# A helical minibinder against an Agrococcus DinB-like protein

The surface covered by the binder runs across several helices and the loops between them on a DinB-like domain-containing protein from Agrococcus. It mixes hydrophobic side chains with charged and polar ones. The binder has 68 residues and meets this surface mainly through its third helix. All structures and binding effects described here are computed, and none has been measured.

Target sequence: METKERLIAAIALFDAEVQDAADNIGLQSACSEWTIGELIRHVVHVQRELTLRLLAGQEPGRMQGMIDVNDYAAVQEWDAVRDELRAALESADADQITNRFTLPALDMTLHAWDVRGGLVHVGLTEPLEFDSRTLTWLEAFKKHAPEELIRKPAMFAAEVPAADDASPTARYMAWAGRPQPFASVE

Starting binder sequence: MYEEIFEKFKKILERLKDEGDLDYDKMLDAMKEIIESEGFDEEDFEDNIYYAEIMVDLFLWINAYFER

Structure prediction before any mutation:
Amino acid sequence: METKERLIAAIALFDAEVQDAADNIGLQSACSEWTIGELIRHVVHVQRELTLRLLAGQEPGRMQGMIDVNDYAAVQEWDAVRDELRAALESADADQITNRFTLPALDMTLHAWDVRGGLVHVGLTEPLEFDSRTLTWLEAFKKHAPEELIRKPAMFAAEVPAADDASPTARYMAWAGRPQPFASVE
Amino acid sequence: MYEEIFEKFKKILERLKDEGDLDYDKMLDAMKEIIESEGFDEEDFEDNIYYAEIMVDLFLWINAYFER
Repeated sequence: METKERLIAAIALFDAEVQDAADNIGLQSACSEWTIGELIRHVVHVQRELTLRLLAGQEPGRMQGMIDVNDYAAVQEWDAVRDELRAALESADADQITNRFTLPALDMTLHAWDVRGGLVHVGLTEPLEFDSRTLTWLEAFKKHAPEELIRKPAMFAAEVPAADDASPTARYMAWAGRPQPFASVE
Repeated sequence: MYEEIFEKFKKILERLKDEGDLDYDKMLDAMKEIIESEGFDEEDFEDNIYYAEIMVDLFLWINAYFER
């Protein structure tokens, strides 16, 4: 999967999970520090400070933080940035979409799982399962990602154990420091 | 394994950062010069280019997150 395709797919995946979670925005996400609304506000911030700036030929801004709105506005702000991302990608020259856009695509892809995880935790849905094309490029990232750099607080928490029968998606997310979202409720 | 080439990449990225050169293309070019000097076959060369791209991205992400 080419990096532009990864980015288009990541936007669509995160969008689908945001829309499905819209009535439950106050629930804890699979990221222990954020509710679903806070997670969306963080993703919007990152896409504005990273992806849109890179597409405009600019260096990233400060990516720590989240947009300063209440959680109920988070979906509306995501809708806006999603549409901006899609418009910018449609007008971008093919040479602008380099492997530098791997981290933006990764951020949205993994956080889609985190949004769904909030609903899974309370029994409203099943865990997100990535398709084989997505898992292929996620595993390539894992193969090439230096452990020393990825375990900073801003990237991944420490790897956690995966169940012996974990799906390929659940096993990848355990490597990414995400425990299963519903284990403690049962 | 990338352990030996990781240390070479880390040293040059830290030096460029200390000099104020947080430019993706400059950092990647410096890492590419190291890869070229290693004499990899075609498959390992392309694999290490991808590794360098990911490492520069992670390095700059961490800087934009913690140091800006």

Each mutant is made from the best design so far, called the incumbent, and is compared with it. Mutations always refer to the binder.

## The third helix and its neighbors

The first mutant is I54Q+Y65M. Binder I54 rests against target F141 and H144, and Y65 against target H42, M63, Q64 and A154. The mutant's affinity probably sinks below the incumbent's. Q54 keeps both partners and hydrogen-bonds to their backbone, but M65 retains only H42 and M63, and several nearby contacts fade. Lost hydrophobic contact may outweigh the new bonds, although neither mutation is tested alone.

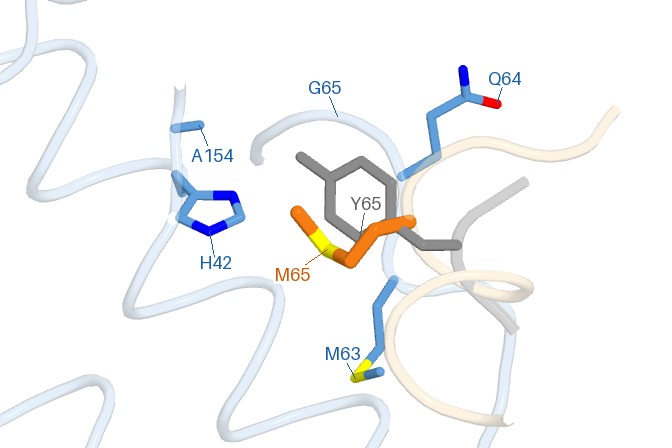
Y65M near target H42, M63, Q64 and A154, with the old side chain gray, the new one orange and target residues blue. In every panel, a dashed line is a polar contact in that particular model; the text counts only contacts that most of the models share.

D57Y replaces an aspartate lying against target R100 and L103. Computationally, this binder performs far worse than the incumbent. The tyrosine adds target L50, while binder Y65 loses target M63. A bulky ring here may disturb the seating of the helix's end.

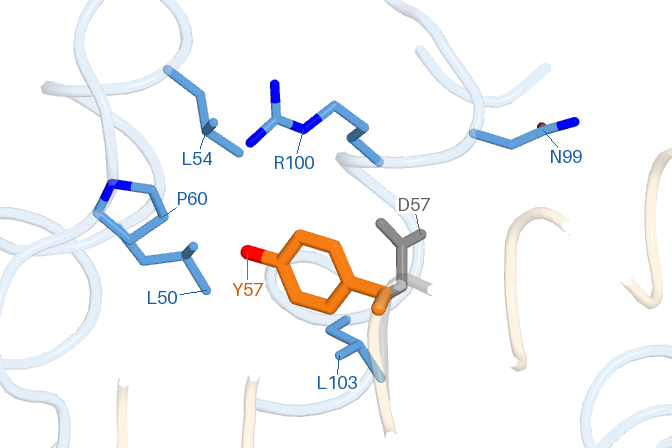
D57Y beside target L50, R100 and L103.

L60E+R68A changes a leucine that only grazes target R100 and an arginine that hydrogen-bonds with target P60 and R62 through backbone atoms. The predicted change in binding is a large decrease. No reliable bound arrangement emerges, so new contacts cannot be described. Losing the arginine's side chain or charging a hydrophobic position could each be responsible.

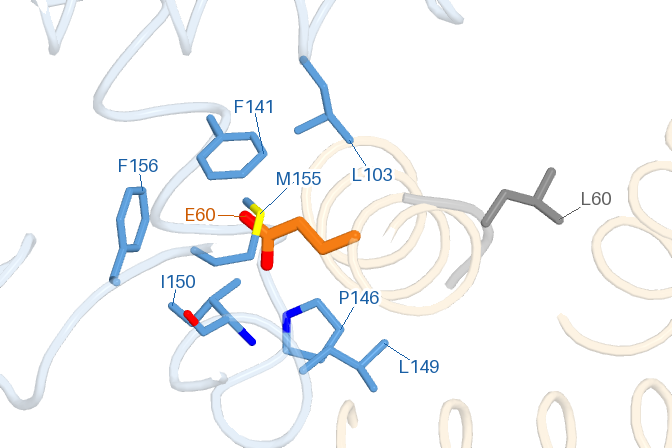
L60E overlaid on the incumbent's pose, with target L103, F141, L149 and M155.

In F59L+W61V, the phenylalanine scarcely reaches target L149, whereas the tryptophan touches target L50, M63, L103, D107 and M155. Carrying this pair, the modelled complex appears much less stable than the incumbent, and its geometry is uncertain. Valine probably cannot fill the space of the indole ring, though F59L may contribute.

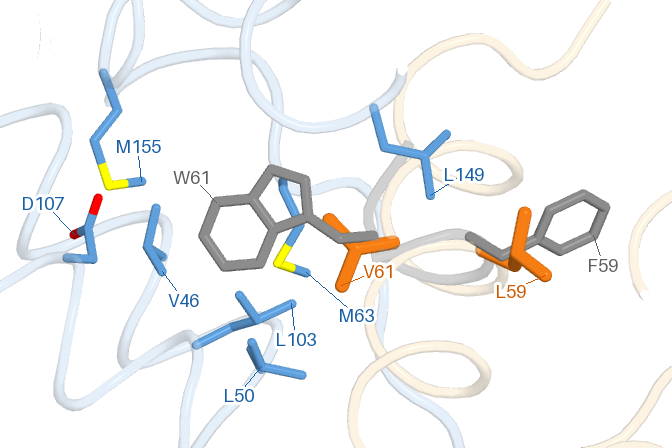
W61V and F59L, with target V46, L50, M63, L103, L149 and M155.

Y24E+W61Y exchanges the same tryptophan, along with a second-helix tyrosine that leans on target R100. With these mutations, predicted affinity falls steeply, and the binder finds no dependable placement. Even another aromatic ring may be an inadequate substitute for tryptophan, but the loss of binder Y24 confounds that reading.

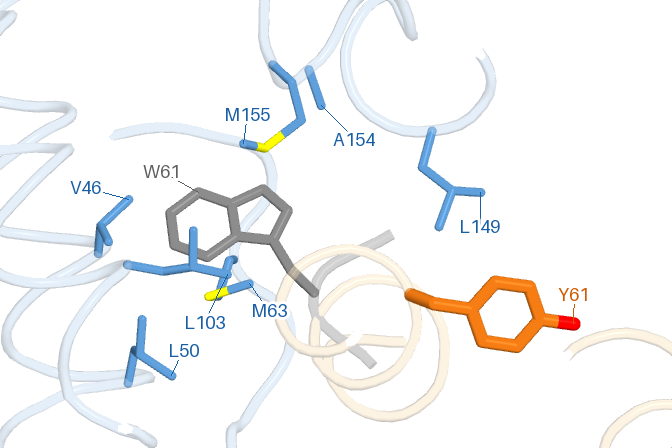
W61Y overlaid on the incumbent's pose, with target V46, L50, L103 and M155.

Y50L+E67D alters a tyrosine contacting target N99 and H144 and a tail glutamate with no lasting partner. The mutant's affinity probably drops far below the incumbent's, and its binding mode is unresolved. Y50L is the likelier cause, since it removes a ring from the interface, but it is not isolated.

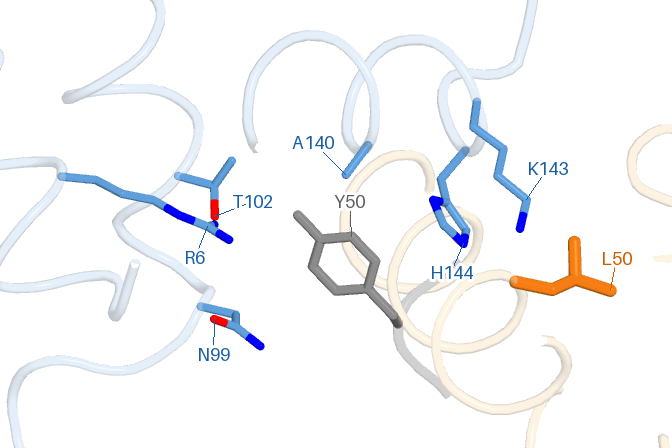
Y50L overlaid on the incumbent's pose, with target N99, A140 and H144.

## The binder's tail and the polar rim

E67F changes that unpartnered glutamate alone. In the computation, this binder compares favorably with the incumbent and replaces it. F67 makes no steady target contact either. However, binder Y65 gains a backbone hydrogen bond with target M63 and a hydrogen bond to target R100, and binder F66 now meets M63. The benefit seems indirect, perhaps through a repositioned tail.

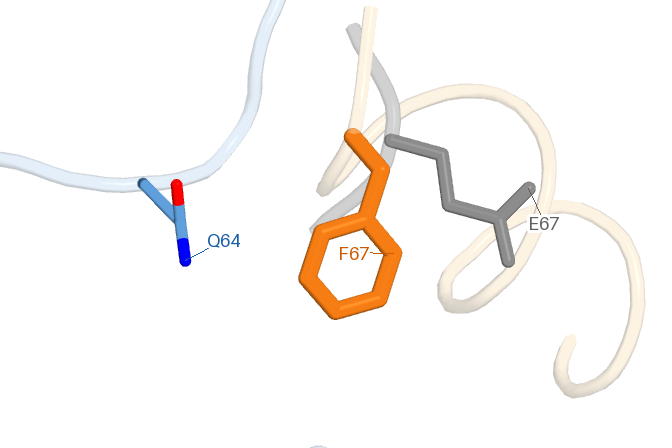
E67F near target Q64.

D47F+Y65E removes an aspartate that forms a salt bridge with target K143 and a hydrogen bond to H144. It also replaces the tyrosine now engaging target P60, M63 and R100. Binding is predicted to decrease sharply, with no trustworthy complex to inspect. Phenylalanine cannot pair with lysine's charge, and glutamate offers little hydrophobic surface, so either mutation could be costly.

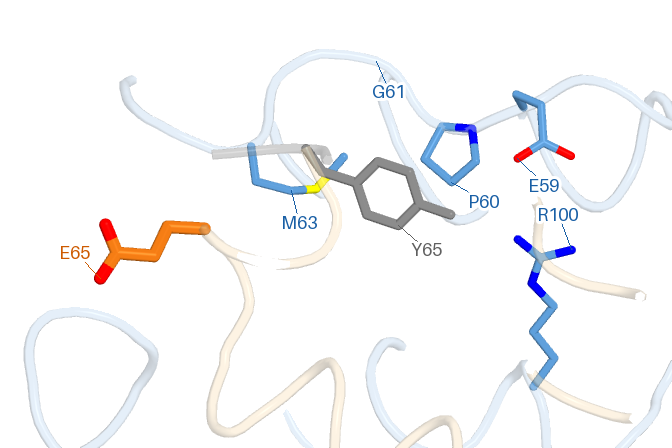
Y65E overlaid on the incumbent's pose, with target P60, M63 and R100.

Y2F deletes the hydroxyl of a tyrosine that hydrogen-bonds to target H144. Carrying Y2F, the complex appears far less stable in the model, which cannot settle on a position for the binder. The hydrogen bond may matter in this particular sequence, but no contacts are available to confirm that.

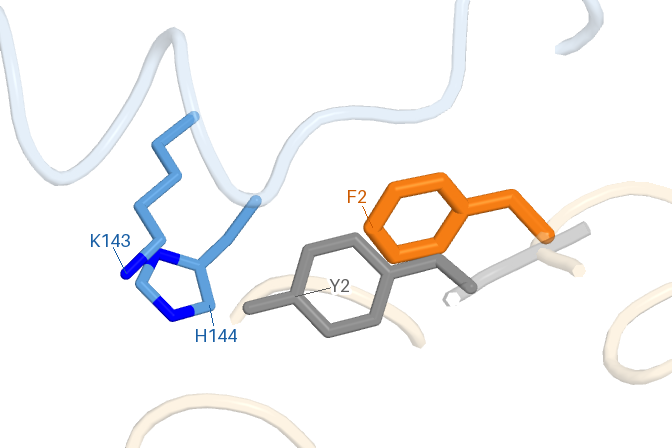
Y2F overlaid on the incumbent's pose, with target K143 and H144.

K10R modifies the first-helix lysine that forms a salt bridge with target E148. With K10R, the computed affinity falls heavily, and no convincing docked structure results. Arginine preserves the charge, so its different shape may be responsible, though the size of the effect is unexplained.

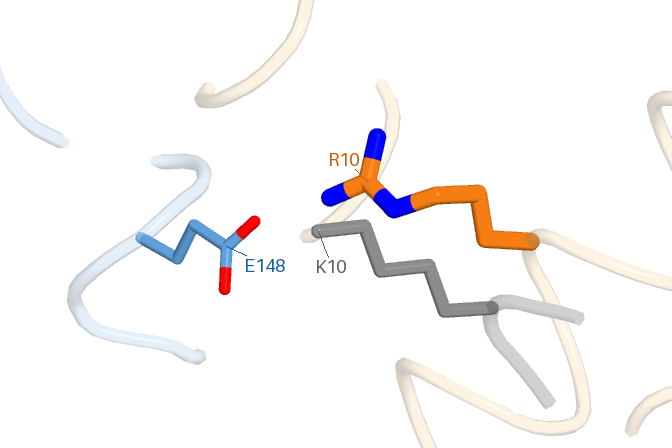
K10R overlaid on the incumbent's pose, with target E148.

## Along the length of the interface

Y2F+D47E+D57Q+F67P changes four sites. Binder Y2 bonds to target H144, D47 to target K143 and H144, D57 lies against target R100 and L103, and F67 has no regular partner. This mutant's affinity probably rises above the incumbent's, and all four mutations are carried forward.

Q57 keeps the aspartate's neighbors and adds hydrogen bonds to the backbone of target N99, T102 and L103. Its longer side chain ends in an amide that can both donate and accept such bonds. E47 preserves the salt bridge and hydrogen bond, F2 rests on target H144, and P67 touches target R62. Glutamine is a plausible source of the gain, but the credit belongs to the set. Y2F, so damaging alone, is evidently tolerated in this company.

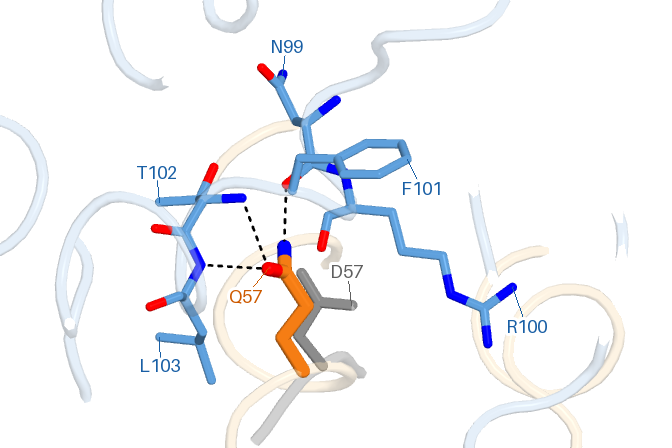
D57Q among target N99, R100, T102 and L103.

The next mutant is D23E+L58V+Y65V+F66A. Binder D23 sits near the like-charged target E59, and L58 contacts target L103, L149, I150 and M155. Binder Y65 touches target L50, P60 and M63, and F66 touches target H42 and M63. Computationally, the mutant binds comparably to the incumbent, which stays.

E23 has no steady contact, V58 trades target L103 for P146, V65 keeps only target M63, and A66 moves to target Q64. Relief of charge repulsion, together with new contacts from binder W61 and I62, may offset the smaller side chains.

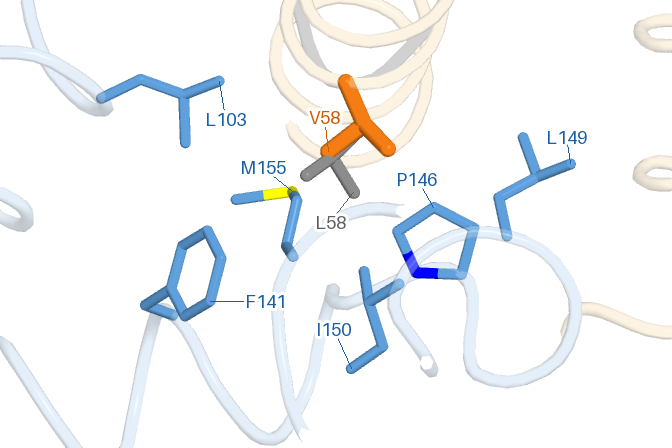
L58V with target L103, P146, L149, I150 and M155.

A64Y+Y65F changes an alanine that just brushes target R62 and the tyrosine lying against target L50, P60 and M63. The predicted change in binding is an increase, and this mutant becomes the incumbent.

Y64 lies along target P60 and R62 and hydrogen-bonds to the P60 backbone. F65 nestles among target V46, E49, L50, G61 and M63, keeping the backbone bond with M63, while binder W61 gives up target L50 and D107. The two rings appear to divide the work, with tyrosine covering the loop and the less polar phenylalanine occupying a largely hydrophobic patch. Their separate contributions are unknown.

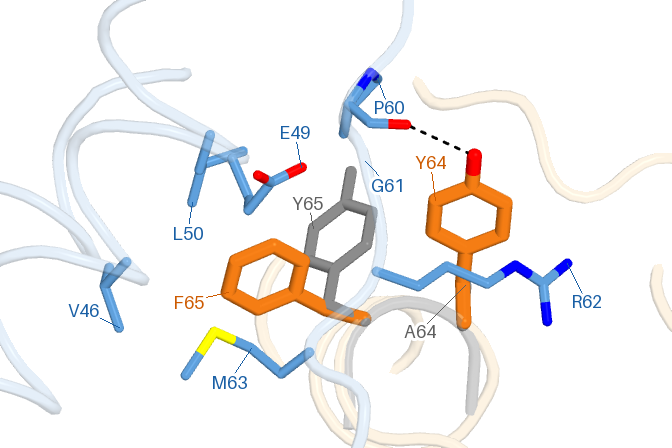
Y65F and A64Y, with target V46, E49, L50, P60, R62 and M63.

## The charged edges and the center

E47D shortens the acid that pairs with target K143 and hydrogen-bonds to H144. Carrying E47D, the modelled complex appears about as stable as the incumbent, so glutamate remains. Aspartate keeps both interactions and also lies against H144, suggesting that either acid serves here.

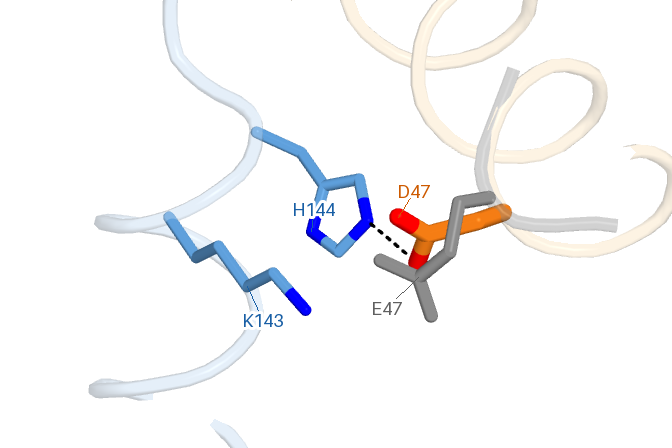
E47D beside target K143 and H144.

L58Y replaces a leucine surrounded by target L103, P146, L149, I150 and M155. With L58Y, predicted affinity falls. Tyrosine keeps L103 and I150 and reaches target F141 and F156, but leaves P146, L149 and M155. Binder Y50, I62 and P67 also lose contacts. This hydrophobic hollow seems to accommodate leucine, or valine in the earlier combination, better than a large ring with a polar tip.

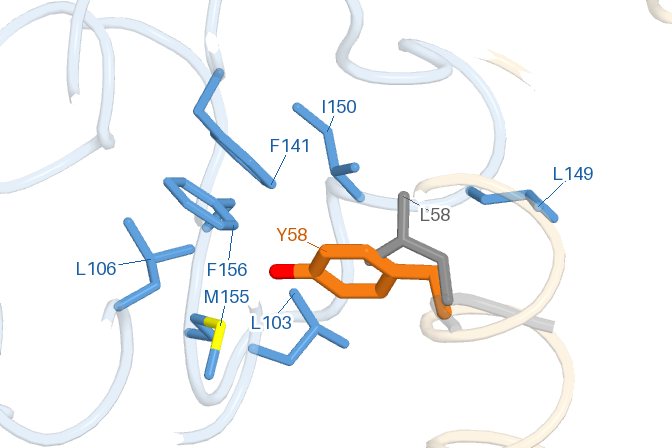
L58Y with target L103, F141, L149, I150, M155 and F156.

In A30F+E47D+Q57D+Y64I, binder A30 has no steady partner and E47 engages target K143 and H144. Binder Q57 bonds to the backbone of target N99, T102 and L103, and Y64 to that of target P60. The mutant's affinity probably sinks far below the incumbent's.

F30 makes no lasting contact, and D47 keeps its bonds. D57 retains only a contact with target L103, and I64 only one with target R62. Because E47D alone is neutral, the lost backbone hydrogen bonds are the leading suspects, although an effect of A30F on the fold is possible.

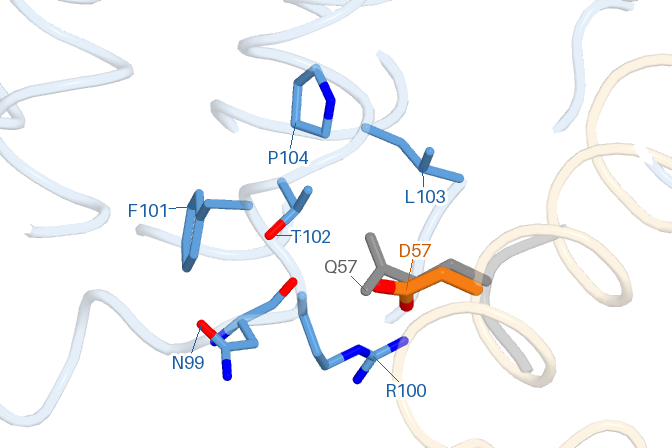
Q57D with target N99, R100, T102 and L103.

D23S removes the aspartate close to the like-charged target E59. In the calculation, this binder fares far worse than the incumbent and has no well-defined pose. The contacts do not explain this, since removing a repulsion would be expected to help.

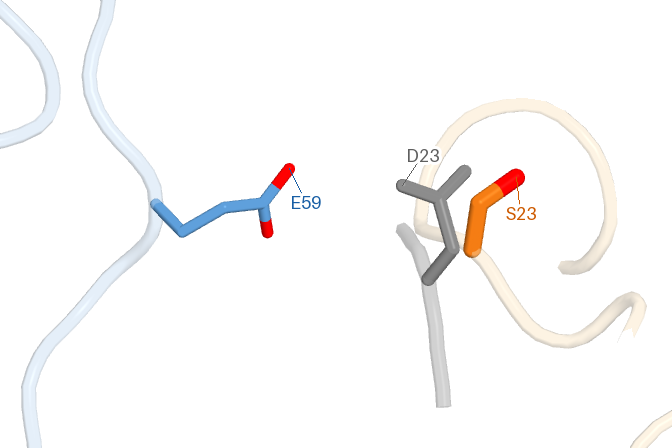
D23S overlaid on the incumbent's pose, with target E59.

Q57Y replaces the glutamine bonded to the backbone of target N99, T102 and L103. Predicted binding shows a large decrease. Tyrosine touches target L50, R100, L103 and P104 but makes none of those bonds, and binder Y50, M55 and Y64 each lose a partner. Tyrosine also does poorly in place of aspartate here, so its bulk is probably a problem in addition to the missing bonds.

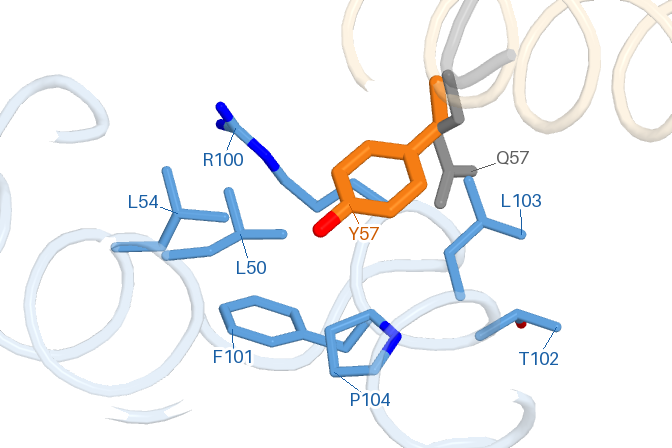
Q57Y among target L50, R100, L103 and P104.

## What the target favors

The best design overall is the incumbent established by A64Y+Y65F. It differs from the start by Y2F+D47E+D57Q+A64Y+Y65F+E67P, has a confidently modelled interface, and is predicted to bind far better.

Final binder sequence: MFEEIFEKFKKILERLKDEGDLDYDKMLDAMKEIIESEGFDEEDFEENIYYAEIMVQLFLWINYFFPR

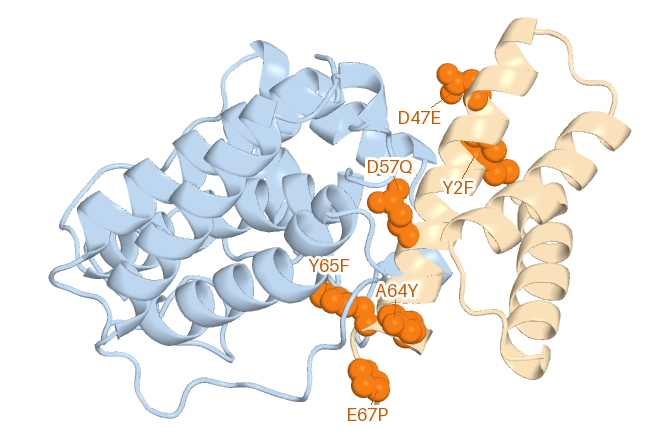
The final complex, with the target pale blue, the binder pale orange and side chains that differ from the start as orange spheres.

The predictions favor a hydrophobic face on the binder's third helix. Leucine at 58 fits among target L103, L149, I150 and M155, and tryptophan at 61 spans target V46, L103, A154 and M155. Phenylalanine at 65 and tyrosine at 64, supported as a pair, cover the patch around target L50 and the P60 to M63 loop. Binder Y50 and I54 beside target H144 are worth retaining, although the evidence for them, as for W61, comes from combined mutations.

Among polar positions, the predictions favor glutamine at binder 57 for the target backbone, either acid at 47 for target K143, and lysine at 10 for target E148. They disfavor tyrosine at 57 or 58, arginine at 10 and serine at 23. Extra contacts do not ensure better predicted binding, and a substitution such as Y2F has to be judged within the sequence that carries it.